Nanobody edits at a beta-lactamase interface

The starting design is a 113-residue nanobody (VHH) modelled against a largely helical surface of a beta-lactamase from Campylobacter pinnipediorum. All structures and binding effects here are computed, not measured.

Target sequence: MKFFYFLFFILLSLFANDDELLKEAQNAYKNYDCAKAEKLYKQLANKNNPDAIFTYAWLLEKGECVKRDYAEARKYYELGIKSDDVNVQKLSNYRLGLLLIANRGGDEDESNRVLSLWGTAERLGYFQASLAIGMLYLRGNIVEQNDKLAREYFNRACDNDIKEACTIISNLKIK

Starting nanobody: EVQLVESGGGVVQPGGSLRLSCVASRILSDFTPMAWYRQTPGNQRDWLATIYPFFFPSYADSVKGRFTVSRDNAKNTVYLQMNSLRPEDTALYYCRDEDENYWGQGTLVTVSS

Computed backbone of the complex, before any changes:
Amino acid sequence: MKFFYFLFFILLSLFANDDELLKEAQNAYKNYDCAKAEKLYKQLANKNNPDAIFTYAWLLEKGECVKRDYAEARKYYELGIKSDDVNVQKLSNYRLGLLLIANRGGDEDESNRVLSLWGTAERLGYFQASLAIGMLYLRGNIVEQNDKLAREYFNRACDNDIKEACTIISNLKIK
Amino acid sequence: EVQLVESGGGVVQPGGSLRLSCVASRILSDFTPMAWYRQTPGNQRDWLATIYPFFFPSYADSVKGRFTVSRDNAKNTVYLQMNSLRPEDTALYYCRDEDENYWGQGTLVTVSS
């Protein structure tokens, strides 16, 4: 009984410390304390905190509070796609796909991964990715153009509250 | 947390033009899709246009050919050029960050006959 309570207390202390640092990083960012935000997000990301991995990659992509660095952003998004945190995983798949289709964050064209990454984001419930895949098929970018597949992906996006997709479908039905 | 501030609304006669601006309080990713919506009283917000990083912009049929969305990343600003305005274009106009689901407060456009 005493040993179990003691072990439980130790576990709570460990989780509270990481949660406290993450809240501090969020507050620093909210308050434009970029030096503190950068320090804490980078520290937490390197300790494999899922939210920090995604957020630090996002800051590197934007060039906000940190110097813009697409190669470094891609590195942290690659960690995020392997995360057990579903939100981090789906968002990292989506953002990594955006970097790869724009041919940024590497020396070679890896745009061939985009469909798989966005497919994973969609399967995890990120339906903005459904719209993005629909646009790939509509334009024939990195995949063979296909109006039927584009319509199918736009339908999934529309059915999941992506209102833009609903309007696009309406336009495509006339054709 | 991104705050979006729309401006450029006002009163204009039918057939007139207005340019709306949307300035973000935070640096937007060059890859963030940005959209314009409008709302009339008692109705849902209607999608109008989206500007993408790697596709041509998309437009609703109701505004295609009359409205143009554009972006100036150096100014952290998105624009909606509205031409050939009609009374039915009277609405509160919002910009939106499509990835983060942030909205602005809106800018009122009135097209009075």
């Amino acid at each position: 009984m005493k040993f179990f309570y003691f072990l439980f207390f130790i576990l709570l202390s460990l989780f509270a410390n990481d949660d406290e640092l993450l809240k501090e990083a969020q507050n620093a960012y909210k308050n434009y304390d970029c030096a503190k935000a950068e320090k804490l997000y980078k520290q937490l990301a390197n300790k494999n905190n899922p939210d920090a991995i995604f957020t630090y990659a996002w800051l590197l992509e934007k060039g906000e509070c940190v110097k813009r660095d697409y190669a470094e952003a891609r590195k942290y998004y690659e960690l995020g796609i392997k995360s057990d945190d579903v939100n981090v995983q789906k968002l990292s798949n989506y953002r990594l796909g955006l970097l790869l289709i724009a041919n940024r964050g590497g020396d070679e064209d890896e745009s061939n991964r985009v469909l798989s990454l966005w497919g994973t984001a969609e399967r995890l419930g990120y339906f903005q990715a459904s719209l993005a895949i629909g646009m790939l098929y509509l334009r024939g970018n990195i995949v063979e153009q296909n109006d039927k597949l584009a319509r199918e992906y736009f339908n999934r996006a529309c059915d999941n509250d992506i209102k833009e997709a609903c309007t696009i479908i309406s336009n495509l039905k006339i054709k | 947390e991104v705050q979006l501030v729309e401006s450029g609304g006002g009163v204009v006669q039918p057939g007139g033009s207005l340019r709306l601006s949307c300035v973000a309080s935070r640096i937007l990713s060059d890859f963030t899709p940005m959209a314009w919506y409008r709302q009339t009283p008692g109705n849902q917000r209607d999608w109008l246009a989206t500007i993408y990083p790697f596709f041509f912009p998309s437009y609703a049929d109701s505004v295609k050919g009359r409205f143009t969305v554009s972006r100036d990343n150096a100014k952290n600003t998105v624009y909606l050029q509205m031409n050939s305005l009609r009374p039915e274009d009277t609405a509160l106009y919002y910009c939106r960050d499509e990835d983060e689901n942030y909205w602005g407060q809106g800018t009122l456009v009135t097209v009075s006959s």

Numbering runs sequentially along each chain, without an antibody scheme. The nanobody's CDR1 loop stretches from target Y29 and Y32, past E61 and E64, to L99 and A102. CDR2 lies against target L98, I101, M135 and R139 and hydrogen-bonds to E164, which the nanobody's framework residue W47 also touches. CDR3 meets target W58, Y94, R95 and Y126. Every edit is to the nanobody, and each design is built on and compared with the current lead, initially this starting design.

1. L28F/D99P edits CDR1 and CDR3. L28 only grazes target K62, whereas D99 forms a salt bridge with target R95, a hydrogen bond to Y94 and a backbone hydrogen bond to Y126. Computed binding goes down sharply. The design has no dependable modelled position on the target, so any reason is inferred from the old contacts. Proline lacks both a charge and a backbone NH, which could undo the polar network at position 99.

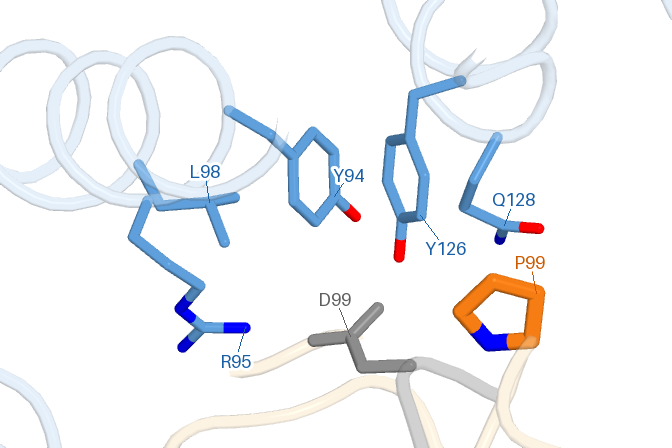
D99P near target Y94, R95 and Y126, with the old side chain gray, the new one orange and target residues blue. Only one of the repeated predictions is pictured each time, with dashes for its possible hydrogen bonds; the description keeps to bonds found in a majority of the models.

2. S29P/Y59M replaces a CDR1 serine that hydrogen-bonds to target E61 and R95, and a CDR2 tyrosine with no lasting target contact. The result is a large predicted loss, with no clear binding arrangement. Proline removes the serine hydroxyl and restricts the backbone, a plausible cause, although Y59M may contribute.

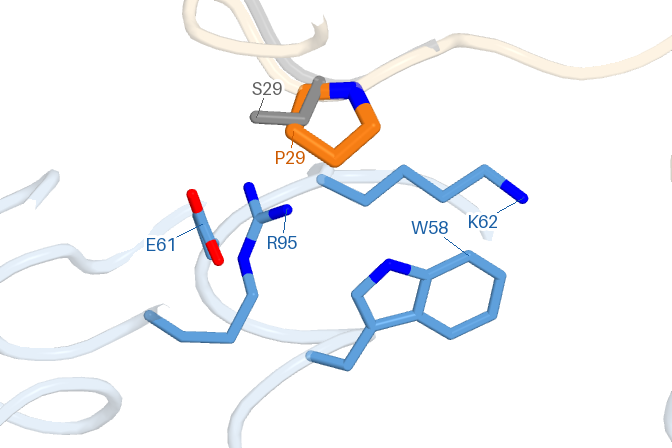
S29P with target W58, E61, K62 and R95.

3. D30G/F56I changes CDR1's D30, which brushes target R68 and Y70, and CDR2's F56, whose backbone hydrogen-bonds to target R139. The pair is expected to hurt badly, and the nanobody's placement becomes uncertain. These sparse contacts do not explain so large a loss. Flexible glycine or branched isoleucine might alter the loop shapes.

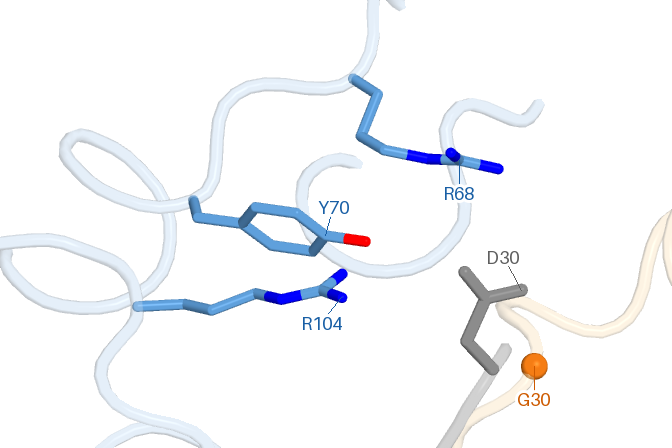
D30G beside target R68, Y70 and R104.

4. F55L/Y59H lies wholly in CDR2. F55 rests against target M135, L136 and R139, while Y59 has no regular partner. Computed binding goes down, and no reliable complex emerges. Leucine is still hydrophobic but may cover this patch less well than a flat ring. Its effect cannot be separated from that of Y59H.

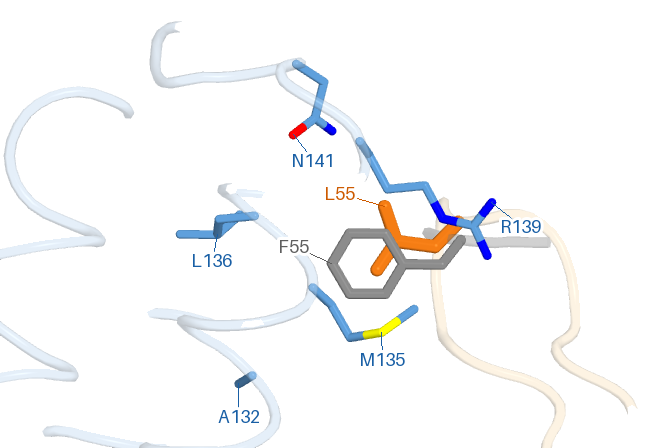
F55L with target M135, L136 and R139.

5. F55E/E100V changes the same phenylalanine along with CDR3's E100, which leans on target W58. A large predicted loss follows, leaving the new contacts unresolved. Glutamate could in principle pair with target R139, but replacing a ring with a charge beside M135 and L136 probably costs more than that would return. E100V may add to the loss.

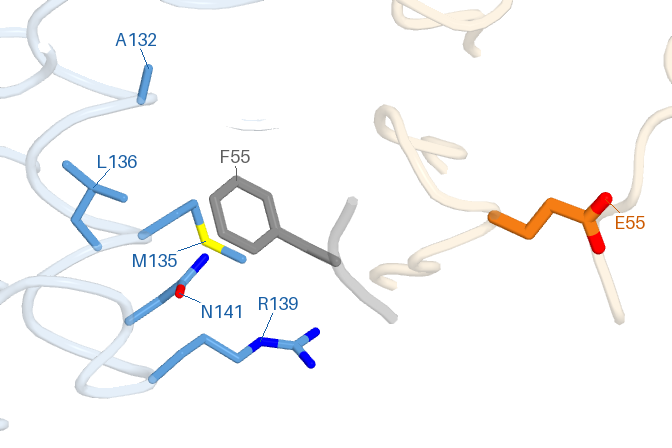
F55E with target M135, L136 and R139.

6. F55W/F56D replaces the ring on target M135, L136 and R139, and its neighbour with the backbone bond to R139. Computed binding goes up greatly, and this design becomes the current lead. W55 lies against target M135, R139 and N141, giving up L136 but hydrogen-bonding to N141. D56 keeps the backbone bond, and the nanobody's Y52 gains contact with target M135. Tryptophan's broad ring and NH donor seem suited to a hydrophobic patch with a polar rim. Aspartate may also be favorable near the positive R139, so neither edit can take sole credit.

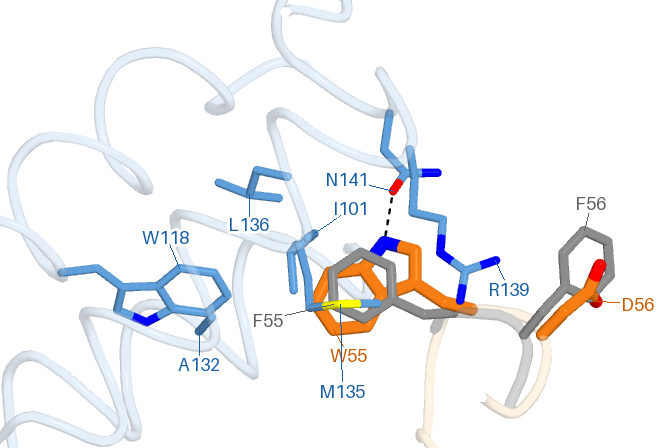
F55W/F56D among target M135, L136, R139 and N141.

7. R26Y/D56E edits CDR1 and CDR2. R26 lies along target Y29 and Y32, hydrogen-bonds to the backbone of Y29 and K30, and forms a salt bridge with E64. D56 has its backbone bond to target R139. The predicted loss is large, and the model finds no settled fit. Tyrosine cannot reproduce arginine's charge or multiple hydrogen-bond donors, which seems a likelier cause than lengthening the acid at 56.

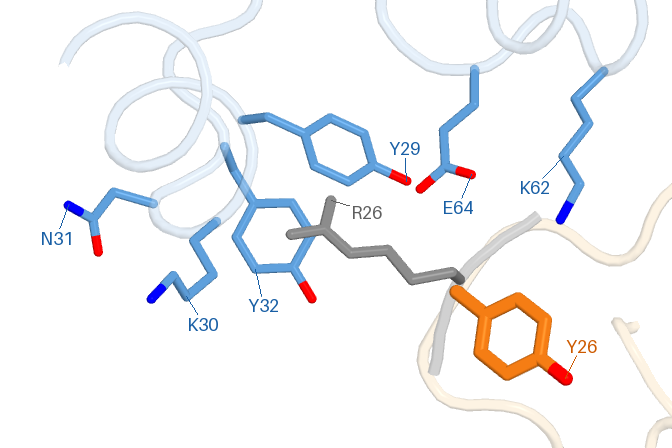
R26Y near target Y29, K30, Y32 and E64.

8. I27D/D99E alters CDR1's I27, which sits against target K62 and E64, and the CDR3 aspartate linked to target Y94, R95 and Y126. Computed binding goes far down, with no trustworthy picture of the new interface. An acid at 27 could be repelled by target E64. Glutamate at 99 preserves the charge, but its extra carbon may misalign the polar contacts.

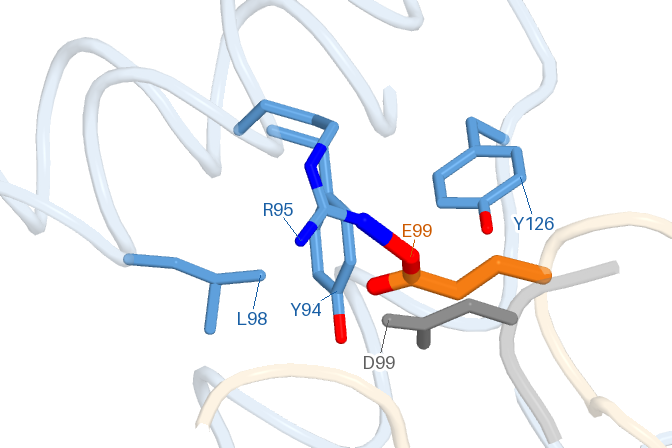
D99E with target Y94, R95, L98 and Y126.

9. F54L/W55E replaces adjacent CDR2 rings. F54 contacts target L98, I101 and A102, and W55 covers target M135, R139 and N141. Together the edits are expected to hurt severely, and the binding geometry is left undefined. Lost aromatic packing is the likely reason, in keeping with design 5, which also puts glutamate at 55.

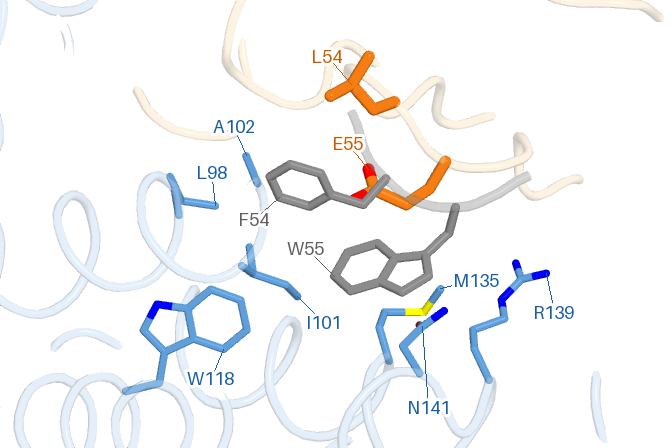
F54L/W55E with target L98, I101, A102, M135, R139 and N141.

10. P33W/S58Y changes a CDR1 proline that makes no consistent target contact and a CDR2 serine that, in the current lead, hydrogen-bonds to target R139. There is a predicted gain, so both edits join F55W/F56D in the current lead. W33 reaches target L131, A132 and M135, while Y58 trades the serine's hydrogen bond for contact with target I168. Both rings probably bury additional hydrophobic surface on the target's helices, though their separate shares are unknown.

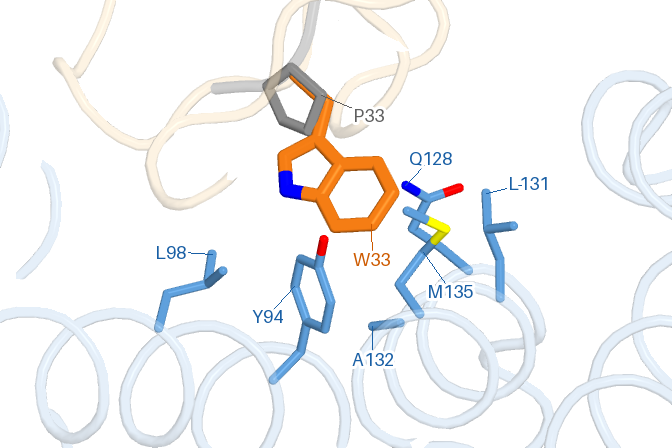
P33W with target L131, A132 and M135.

11. Y52L/E100S replaces CDR2's Y52, which touches target M135 and hydrogen-bonds to E164, and CDR3's E100, now only skimming target W58 and R95. Computed binding goes down. L52 makes just faint contact with target M135 and R139, S100 has no stable partner, and the nanobody's D99 loses its salt bridge to target R95. Elsewhere, R26 exchanges its hydrogen bond to the target's K30 backbone for one to Y29, W33 gains one to target Y94, and W55 reaches target I101. These additions apparently fail to offset the missing tyrosine contacts and salt bridge.

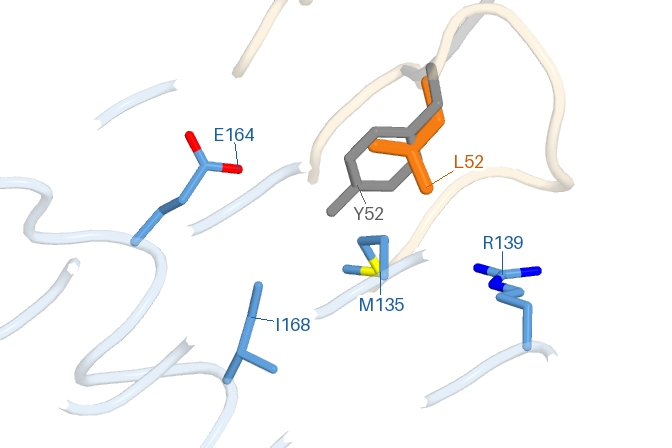
Y52L near target M135, R139, E164 and I168.

12. D30L/T50K changes CDR1's D30, now in a salt bridge with target R68, and CDR2's T50, which sits against target E164 and hydrogen-bonds to it. This brings a heavy predicted loss and no convincing placement. Leucine cannot keep the salt bridge. Lysine complements E164 in charge, but may be too long for a site where threonine already reaches its partner.

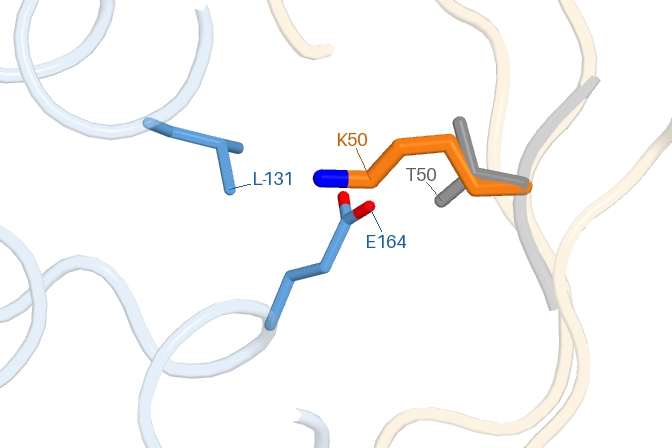
T50K beside target L131 and E164.

13. I27Y/F31W enlarges two CDR1 residues. I27 touches target K62 and E64, with a backbone hydrogen bond to K62, and F31 nestles among target E61, Y70, L99 and A102. Computed binding goes down steeply, and the new contacts cannot be assigned. Crowding is a reasonable guess, since both old side chains already meet the target.

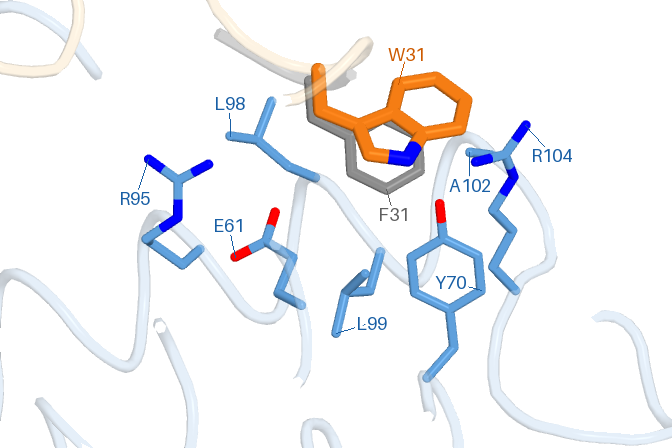
F31W among target E61, Y70, L99 and A102.

14. R26G/F31Y removes the arginine side chain that engages target Y29, K30, Y32 and E64, and adds a hydroxyl to the ring beside target Y70 and L99. The combination is expected to hurt greatly, and it yields no well-defined complex. Losing the arginine's network could account for this, as in design 7, so whether position 31 tolerates tyrosine stays open.

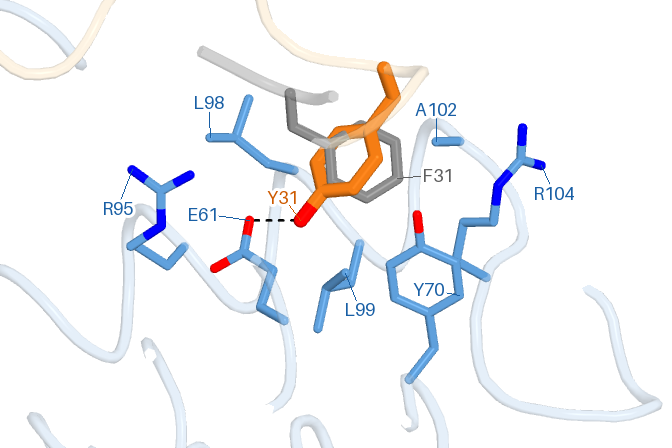
F31Y among target E61, Y70, L99 and A102.

15. P57N/Y58H edits CDR2, where P57 lightly touches target R139 and Y58 rests on target I168. The outcome is a large predicted loss, with the nanobody's orientation in doubt. Proline may help hold the loop's shape, and the smaller, more polar histidine may cover I168 poorly.

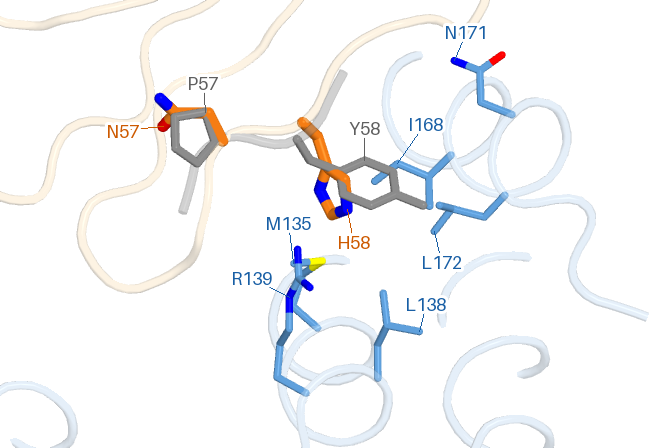
P57N/Y58H with target R139, I168 and N171.

The best design overall is design 10, carrying P33W/F55W/F56D/S58Y. It shows a large predicted gain over the start, and its interface is modelled with confidence.

Final nanobody: EVQLVESGGGVVQPGGSLRLSCVASRILSDFTWMAWYRQTPGNQRDWLATIYPFWDPYYADSVKGRFTVSRDNAKNTVYLQMNSLRPEDTALYYCRDEDENYWGQGTLVTVSS

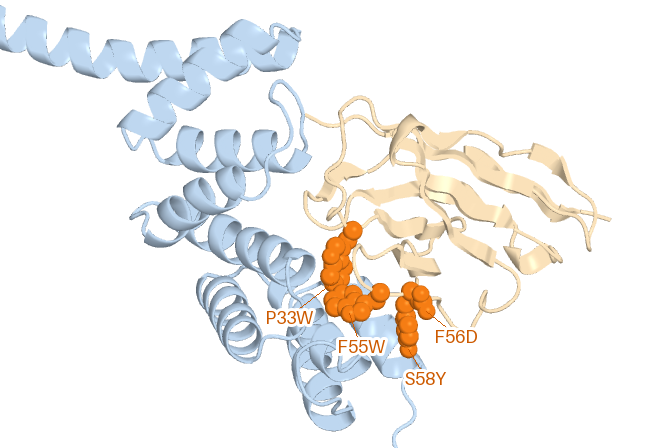
The final complex, with the target pale blue, the nanobody pale orange and the side chains of P33W/F55W/F56D/S58Y as orange spheres.

For this target, the predictions favor broad aromatic side chains on the hydrophobic faces of its helices. Nanobody W33 covers target L131, A132 and M135; F54 covers L98, I101 and A102; W55 covers M135 and R139 along with loop residue N141; and Y58 joins W47 on I168. In CDR1, they favor keeping F31 against target Y70 and L99, and I27 against target K62 and E64. Position 56 bonds through its backbone and accepts aspartate alongside W55.

Around those rings, the predictions favor polar groups of matching charge and reach. The nanobody's R26 pairs with target E64, D30 with target R68, and D99 with target R95 and Y94. Hydroxyls serve the target's acids, S29 at E61 and both T50 and Y52 at E164.

The predictions disfavor designs that remove R26, shrink the CDR2 rings at 52, 54, 55 or 58, put an acid at 27 or 55, or add bulk at 27, 31 or 50. The same goes for proline at 29 or 99, glycine at 30, and loss of P57. Because every design changes two positions at once, these single-position preferences remain inferences. The broad pattern favors keeping the established polar contacts while extending aromatic surface toward hydrophobic patches that are still uncovered.